# Tuning a helical minibinder against a DUF4168 protein

The surface that this binder covered on its target, a DUF4168 domain-containing protein, was built mostly from helices. It mixed glutamines and charged side chains with nonpolar ones such as leucine and isoleucine. The binder was an 89-residue minibinder that began by laying its second and third helices against this surface.

Target sequence: MKIRTTAFAILTAGFIASPLAMAQGQPPQEQQQQQQQQPMPQQQEAPEVTDDQINAFVDAYIAVNEVREEYTERLQNADDQEHAQELQQEANDAMTSAIADAGLEIEEYQEVAMAVNADSEIREQVTEMLEERGAL

Starting binder sequence: SEIERKAEKALEVLKEFSKENLSYAILIIAKILKRLEDEMPKEFFEEIKHEFFDILQNFNFAKNEEELRRVREDQRELLERVLRRVRSQ

The predicted pose of the binder on its target:
């Protein structure tokens, strides 16, 4: 799955297709001007997605995937809805703990995930880190 | 087929919006996924598994009804995709 995710390139090939959104190859100078106009203190948002947060996200993502794998197998063996609800609660607790153990709040985890989807440099960095850890 | 029967069951369960029904549909989809692993090409199984993992995570982290309704729609889209594939064989 993790290797197929990267080889499936849902993120990275979709990322390459994202420069197809740069195929906004709509070359209007007004859009370049708006892109350069950053009306907010960009420095404040940039520090919220730091290398430490990205490292923590990678650790959390790996652990969360392991939880999802384990609980999917257990769900497949569940006999009734009440047992399945117990397993899902256990999965929720385990995912929350994995994120917290990596040093992130759930909101921070979700924010980094959004940054990975929106920012090609962050996405490439996370992909490389996952590959280095054998998670791809 | 059993995959088709289970997918139709899950879609029927999802007609009524409730957290209990979304959880039940997750159980049914997990069992569909086991059958897909045994009966369908690996590429298709892996695609559905990936979507299921996102659904499971989003269900667990949903903070409000709007996010749960999005989970329900994701479940429906997954199930319809499974049905289209199975019926086209």
């Amino acid at each position: 799955m993790k290797i197929r995710t990267t080889a499936f390139a849902i993120l990275t090939a979709g990322f390459i297709a994202s420069p197809l959104a740069m195929a906004q190859g709509q070359p209007p100078q007004e859009q370049q001007q708006q892109q350069q106009q950053q009306p907010m203190p960009q420095q404040q948002e940039a520090p919220e997605v730091t290398d430490d947060q990205i490292n923590a996200f990678v650790d959390a993502y790996i652990a969360v995937n392991e939880v999802r794998e384990e609980y999917t197998e257990r769900l497949q063996n569940a006999d009734d809805q009440e047992h399945a609800q117990e397993l899902q609660q256990e999965a929720n607790d385990a995912m929350t703990s994995a994120i917290a153990d990596a040093g992130l709040e759930i909101e921070e985890y979700q924010e980094v995930a959004m940054a990975v989807n929106a920012d090609s440099e962050i996405r490439e960095q996370v992909t490389e880190m996952l590959e280095e850890r054998g998670a791809l | 087929s059993e995959i088709e029967r289970k997918a139709e069951k899950a879609l029927e369960v999802l007609k009524e919006f409730s957290k209990e029904n979304l959880s039940y549909a997750i159980l049914i989809i997990a069992k569909i996924l086991k059958r897909l692993e045994d009966e369908m090409p690996k590429e298709f199984f892996e695609e559905i598994k990936h979507e299921f993992f996102d659904i499971l995570q989003n269900f667990n982290f949903a903070k409000n009804e709007e996010e749960l309704r999005r989970v329900r729609e994701d479940q429906r889209e997954l199930l319809e995709r499974v049905l289209r594939r199975v019926r086209s064989q």

Nothing here was measured: the structures and binding outcomes are all computational predictions. A script chose the mutations and applied them to the best design so far, called the reference. Mutations were carried forward only when a design beat that reference.

## Design 1: Q57F and R70E

Bottom line on Q57F with R70E: improved predicted binding. In helix 3, the binder's Gln57 had hydrogen-bonded to the target's Arg68. Phe57 instead rested against the target's Val64, Ile99 and Tyr109, a hydrophobic patch well suited to an aromatic ring, while binder Phe61 lost touch with Ile99. Binder position 70, in helix 4, had no steady target contact before or after.

Covering that patch was the likelier source of the gain, although the mutations were not tested separately. Both went into the new reference.

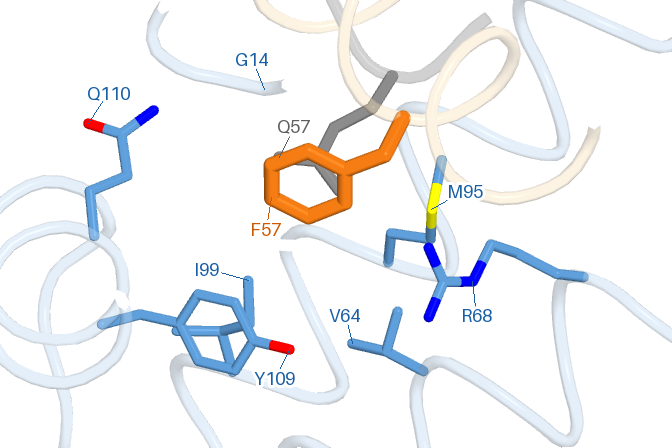
Q57F, with the old side chain in gray, the new one in orange, and target residues including Val64, Arg68, Ile99 and Tyr109 in blue. Here and below, any dashes link polar atoms that lie close in one sampled model; the text follows the consensus of the predictions, so the two can differ.

## Design 2: F53E

Here's the deal with the F53E variant: it was predicted to bind worse. The binder's Phe53, in helix 3, had lain against the target's Arg68 and Glu69, whose carbon chains can support a ring. Glutamate kept the packing and backbone hydrogen bond with Arg68 but put a negative charge near Glu69, and the binder shifted. Losing the ring probably hurt, and repulsion may have added to the cost. The reference stood.

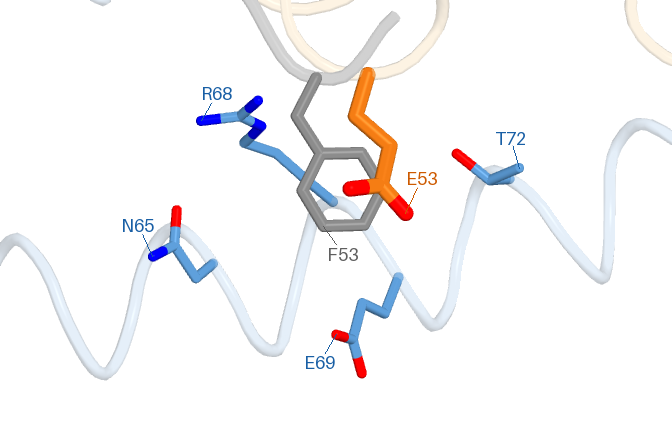
F53E beside the target's Asn65, Arg68, Glu69 and Thr72.

## Design 3: L33S and N60T

L33S with N60T was likely a wash, according to the prediction. In helix 2, binder Leu33 had only grazed the target's Thr72 and Gln76, so serine had little to lose. In helix 3, binder Thr60 behaved much like the asparagine it replaced, touching the target's Asn92 and Met95 and hydrogen-bonding to Asn92. Neither mutation was kept.

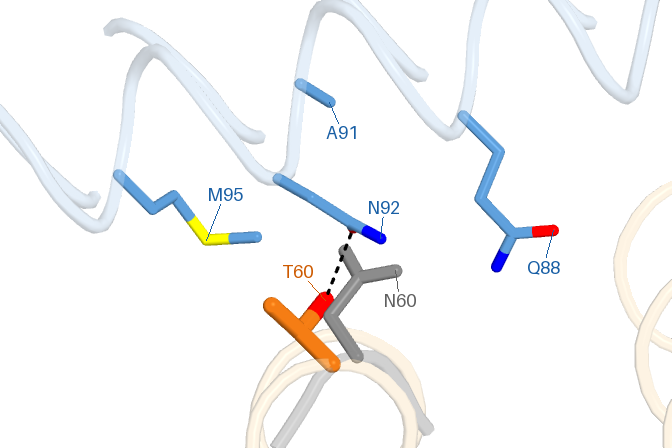
N60T near the target's Gln88, Ala91, Asn92 and Met95.

## Design 4: F53Y

With F53Y, the binder was predicted to hold the target far less avidly. Tyrosine preserved the contacts with the target's Arg68 and Glu69, but the binder moved. Its Lys49 lost a salt bridge to Glu69, and its Phe59 came away from target Gln88. The extra hydroxyl may have been hard to accommodate, though the local contacts did not explain so large a loss. Phe53 stayed.

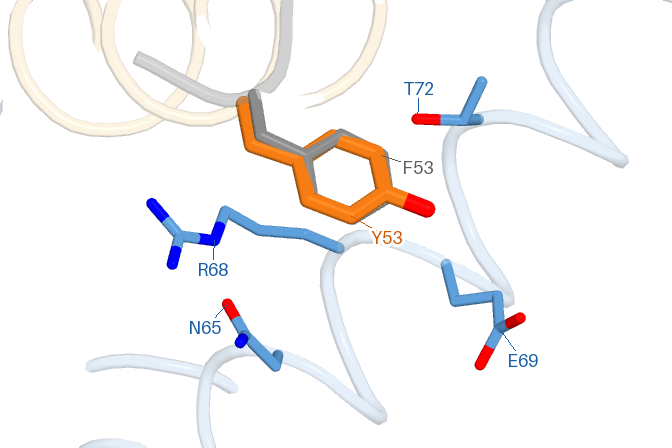
F53Y with the target's Asn65, Arg68, Glu69 and Thr72.

## Design 5: E51R

Predicted binding with E51R improved. Neither glutamate nor arginine at this helix 3 position made steady contact with the target, so direct contacts offered no explanation. The binder did shift, and since the target is rich in acidic residues, trading a negative charge for a positive one may have helped from a distance. E51R joined Q57F and R70E in the reference.

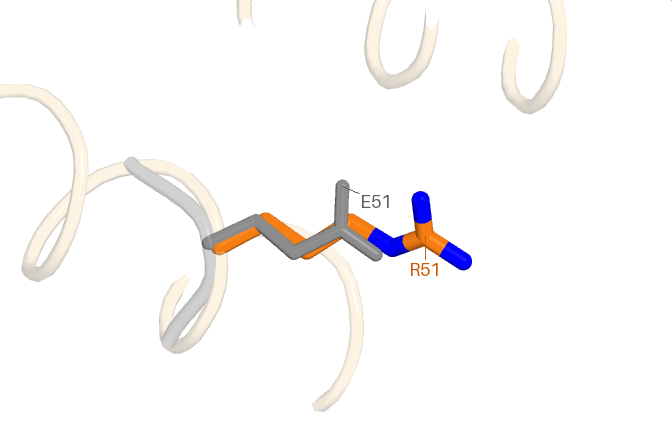
E51R, with no target residue near enough to be drawn.

## Design 6: L27G and F59M

The modeled complex suggested that L27G with F59M loosened binding relative to the reference. In helix 2, binder Leu27 had nestled against the target's Leu75 and Ala84, and glycine gave up both. In helix 3, binder Met59 engaged target Gln88 more fully than phenylalanine had, but the binder moved and its Asn60 lost a backbone hydrogen bond to target Asn92.

Glycine, which lacks a side chain and tends to destabilize helices, was the more plausible culprit, though its effect was not isolated. Both mutations were dropped.

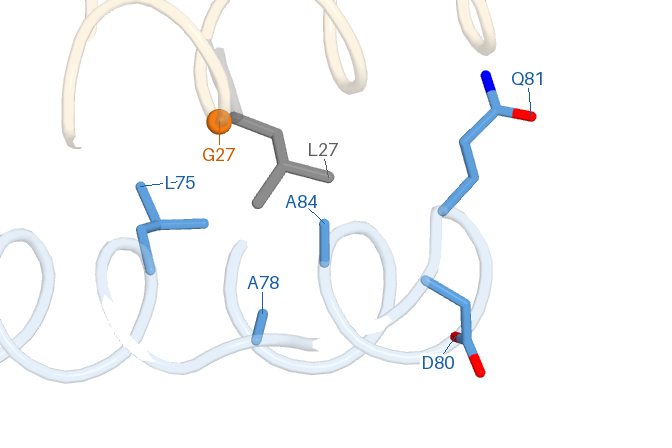
L27G facing target residues including Leu75, Gln81 and Ala84.

## Design 7: H50M and F52D

Bottom line on H50M with F52D: predicted binding was essentially unaffected. Both sit in helix 3. Binder His50 had only brushed target Ala9, and methionine brushed target Thr5 and Tyr61 instead. Binder Phe52 had leaned on target Thr72, which aspartate scarcely reached. That ring apparently contributed little, unless the two changes offset each other. The reference was retained.

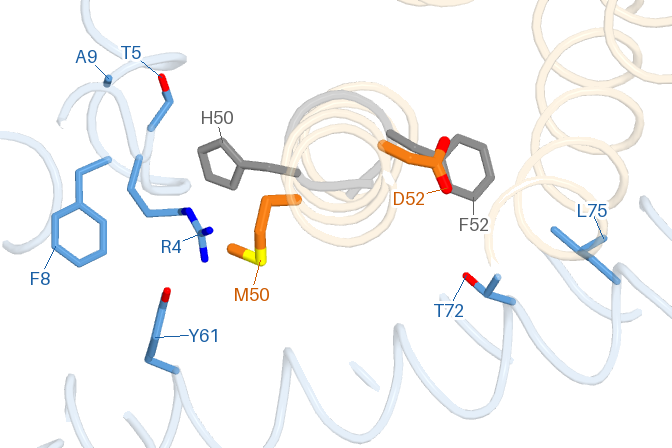
H50M and F52D with target residues including Thr5, Ala9, Tyr61 and Thr72.

## Design 8: F57Y

Here's the deal with the F57Y variant: it was predicted to bind far worse. Tyrosine stayed against the target's Tyr109 and gained a hydrogen bond to its Gln110, but lost phenylalanine's contacts with Val64 and Ile99. Satisfying the hydroxyl may have drawn the ring off the hydrophobic patch, a cost that the new bond did not repay. The binder kept Phe57.

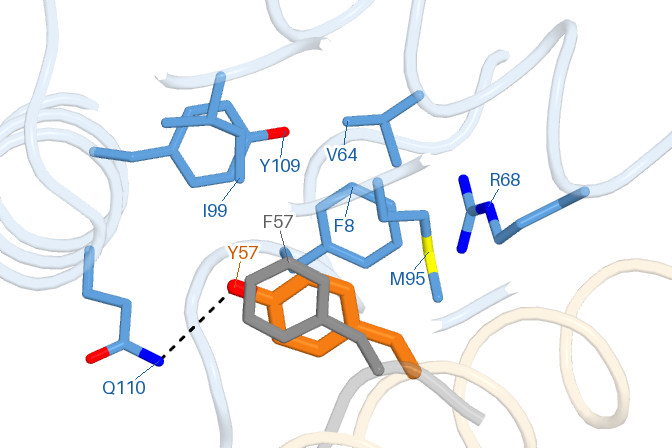
F57Y among target residues including Val64, Ile99, Tyr109 and Gln110.

## Design 9: E20M

E20M was likely a wash for computed binding. The binder's Glu20, in helix 2, had made a backbone hydrogen bond with target Gln81, whereas methionine only skimmed that residue. The bond seemed to matter little, and the mutation was not kept.

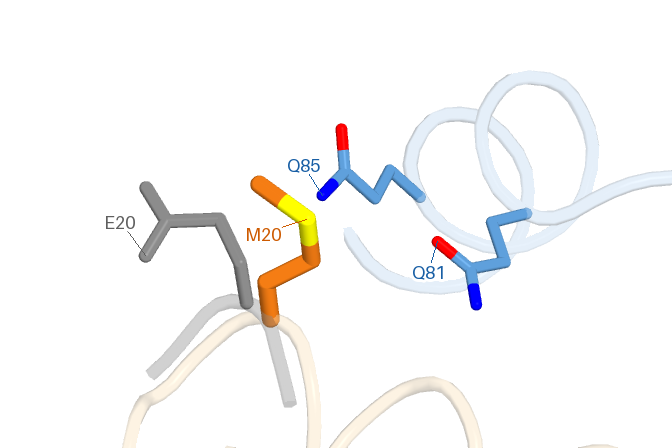
E20M near the target's Gln81 and Gln85.

## Design 10: L27Y

With L27Y, the binder was expected to bind much as before. Tyrosine gave up the target's Leu75, kept Ala84, reached Asp80 and Gln81, and hydrogen-bonded to the backbone of Ala78. As the binder resettled, its Ser23 and Ile26 gained contacts with target Gln88, while its Glu20 lost the bond to Gln81. Gains and losses apparently balanced, and Leu27 remained.

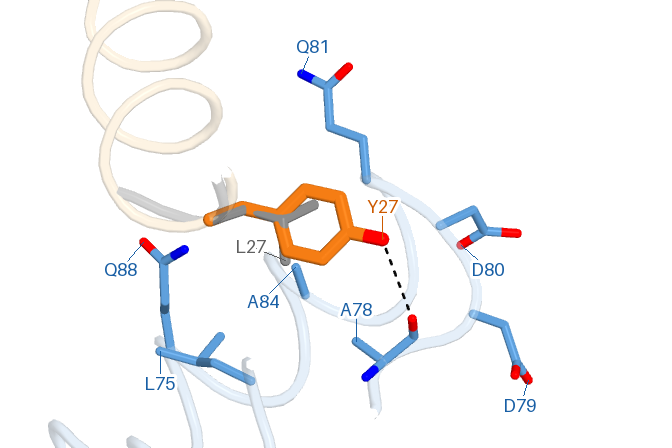
L27Y, with the old binder laid onto the new pose, near target residues including Leu75, Ala78, Asp80, Gln81 and Ala84.

## Design 11: Y24W and F53E

Predicted binding with Y24W and F53E worsened sharply. In helix 2, binder Trp24 lay against target Gln81 just as tyrosine had. Binder Glu53 held on to the target's Arg68 but lost the ring's contacts with Asn65 and Glu69, and the binder shifted. F53E had already hurt alone, so it probably contributed here, while the share due to Y24W was unclear. Neither was kept.

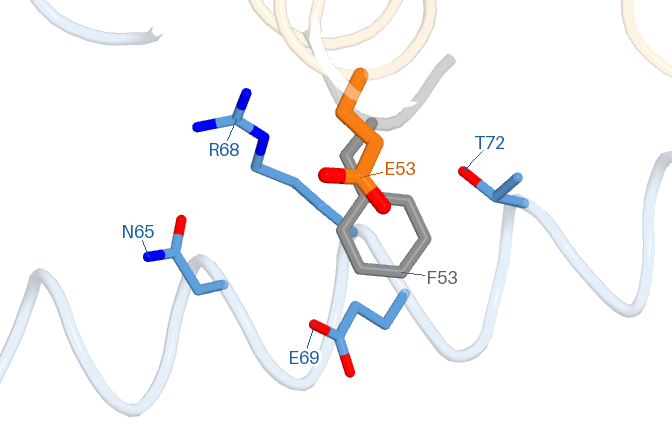
F53E alongside the target's Asn65, Arg68, Glu69 and Thr72.

## Design 12: A30Y and F61L

Modeling suggested that A30Y with F61L greatly loosened binding. In the reference, Ala30 in helix 2 had touched target Leu75 and made a backbone hydrogen bond with target Gln76. Phe61 in helix 3 had covered the target's Asn92, Met95 and Ile106.

The variant could not be placed reliably on the target, so its contacts were unknown. Tyrosine may have crowded a close approach, leucine may have covered too little, or both. The pair was discarded.

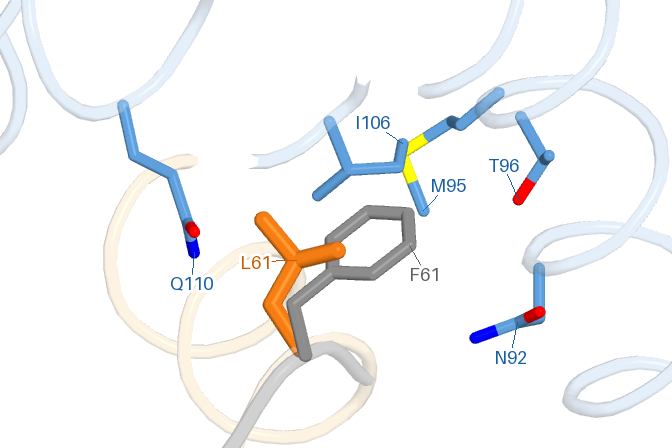
F61L, with the variant laid onto the earlier design's pose, near target residues including Asn92, Met95 and Ile106.

## Design 13: F57W

Bottom line on F57W: poorer predicted binding. Tryptophan retained the target's Val64, Ile99 and Tyr109 and also reached Met95 and Gln110. Elsewhere, however, binder Glu20 lost its bond to target Gln81, and binder Phe53 lost contact with target Asn65. The larger ring may have strained the surrounding fit even as it touched more of the target. Phe57 stayed.

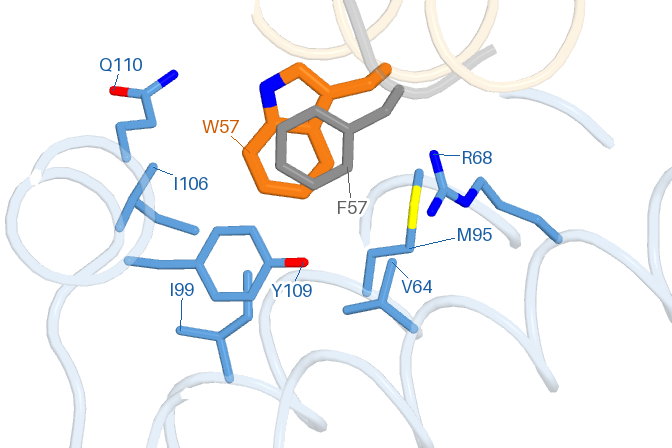
F57W among target residues including Val64, Met95, Ile99, Tyr109 and Gln110.

## Design 14: F53Y

Here's the deal with F53Y, now on a reference carrying E51R: it was again predicted to bind far worse. Tyrosine still met the target's Arg68 and Glu69, though no longer Asn65. Once more the binder shifted and its Lys49 lost the salt bridge to Glu69. The repeat strengthened the inference that this site suited a ring without a polar tip, and the reference stood.

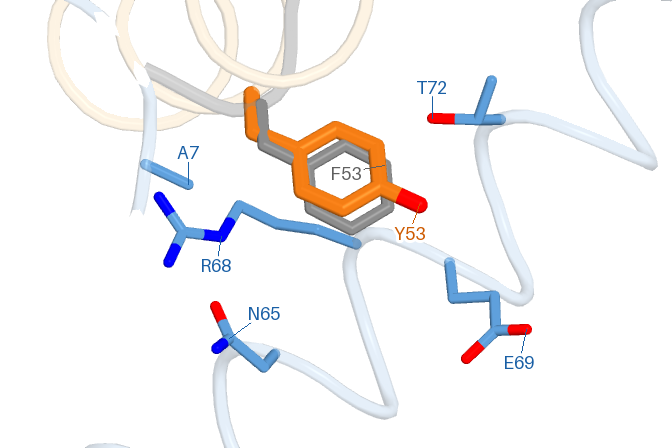
F53Y near target residues including Asn65, Arg68 and Glu69.

## Design 15: V71F

V71F was likely a setback, going by the prediction. Neither side chain at this helix 4 position steadily touched the target, yet the binder moved. It gained contacts with target Gln88, its Phe53 left target Asn65, and its Phe57 replaced Phe61 against target Met95. The bulkier residue may have disturbed the binder's own helix packing. Val71 was retained.

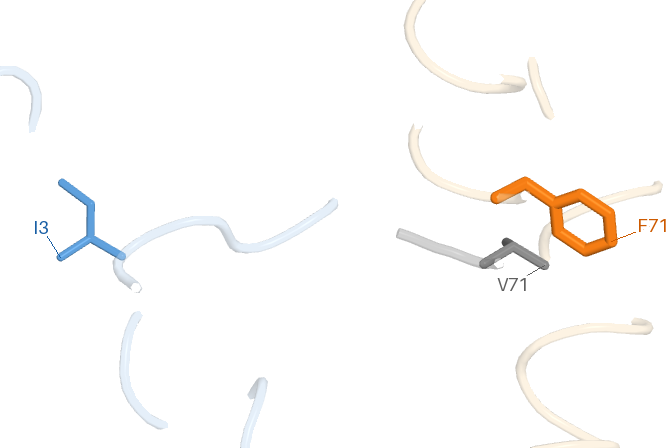
V71F with the target's Ile3.

## Design 16: L27N and D54S

With L27N and D54S, the modeled binder held the target far less avidly. Binder Asn27 hydrogen-bonded to the target's Gln81 and Gln88 and kept Ala84, but lost Leu75. In helix 3, binder Asp54 had touched the target's Thr5 and Thr6 and hydrogen-bonded to Thr6. In the shifted complex, serine made only glancing contacts.

Together with the glycine and tyrosine results, this hinted that position 27 needed a sizable nonpolar surface, but D54S could also have been responsible. Both were dropped.

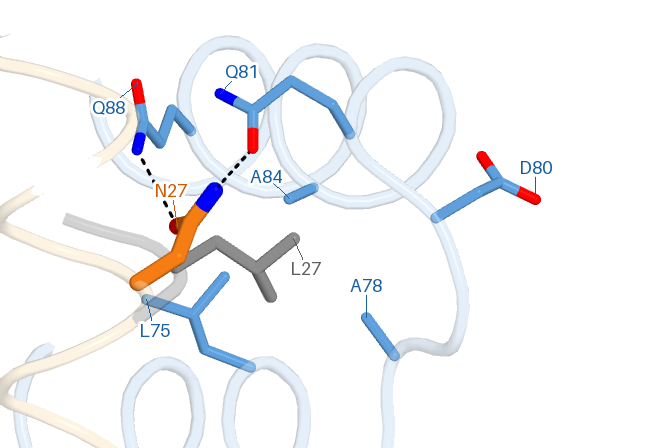
L27N facing target residues including Leu75, Gln81, Ala84 and Gln88.

## Design 17: N60S

Computed binding with N60S improved. Serine kept the packing and backbone hydrogen bond with target Asn92 while giving up target Met95. The binder resettled, its Ser23 gaining a backbone hydrogen bond with target Gln88 and its Leu56 meeting target Arg68. A side chain smaller than asparagine or threonine may have let the helices seat better. N60S entered the reference.

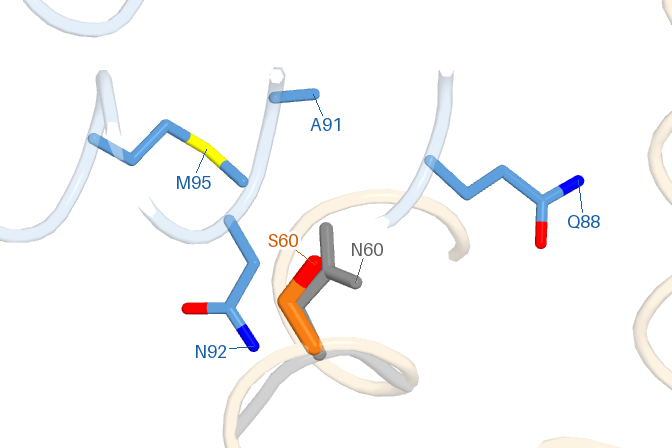
N60S beside the target's Gln88, Ala91, Asn92 and Met95.

## Design 18: H50N and D54N

The modeled complex suggested that H50N with D54N left binding about the same. In this reference, the helix 3 residues His50 and Asp54 had rested on the target's Phe15 and Leu11, respectively. After a shift, binder Asn50 had no steady partner and Asn54 only grazed target Arg68. Contacts with the target's N-terminal stretch had varied between references and may have counted for little. Neither mutation was kept.

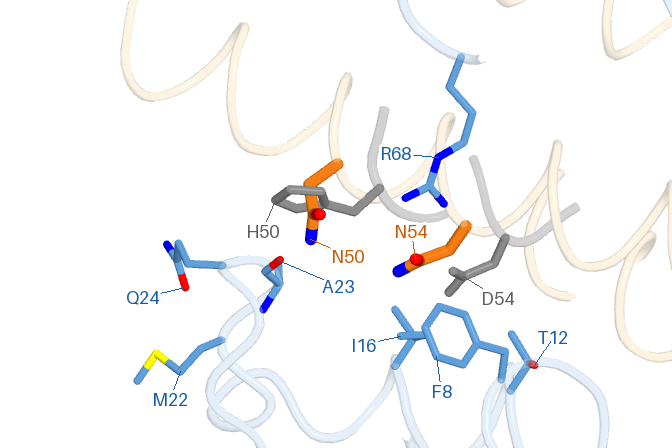
D54N and H50N with target residues including Phe8, Thr12, Ile16 and Arg68.

## What this target wants from a binder

The best design overall was Design 17, carrying E51R, Q57F, N60S and R70E. It was predicted to bind far better than the starting binder, with a confidently modeled interface.

Final binder sequence: SEIERKAEKALEVLKEFSKENLSYAILIIAKILKRLEDEMPKEFFEEIKHRFFDILFNFSFAKNEEELREVREDQRELLERVLRRVRSQ

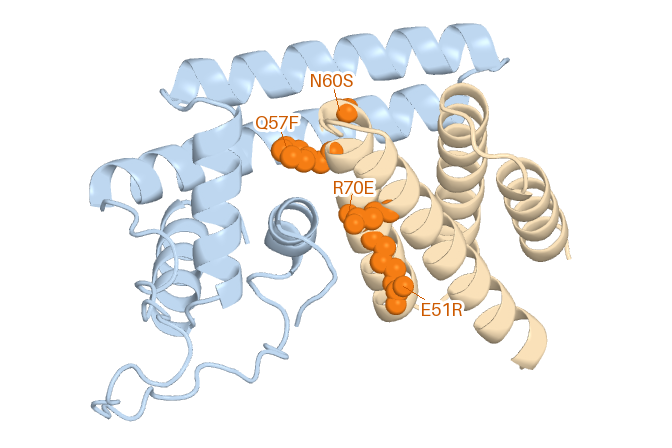
The whole final complex, with the target in pale blue, the binder in pale orange and the side chains that differ from the start as orange spheres.

Above all, the predictions favored phenylalanine at binder positions 53 and 57 in helix 3. Phe53 lay along the target's Arg68 and Glu69, and Phe57 covered its Ile10, Val64, Ile99 and Tyr109. They also favored a small serine at position 60, opposite target Asn92, and arginine over glutamate at position 51, outside the direct contacts.

In helix 2, leucine or tyrosine served about equally at position 27, near target Ala84. Binder Ala30 and Phe61 looked worth preserving, though they were only changed together. Positions 20, 33, 50 and 52 appeared more forgiving.

The predictions argued against tyrosine at 53 or 57, glutamate at 53, tryptophan at 57 and phenylalanine at 71, and less certainly against glycine or asparagine at 27. On this surface they tended to favor well-fitted nonpolar side chains over added hydrogen bonds or sheer size.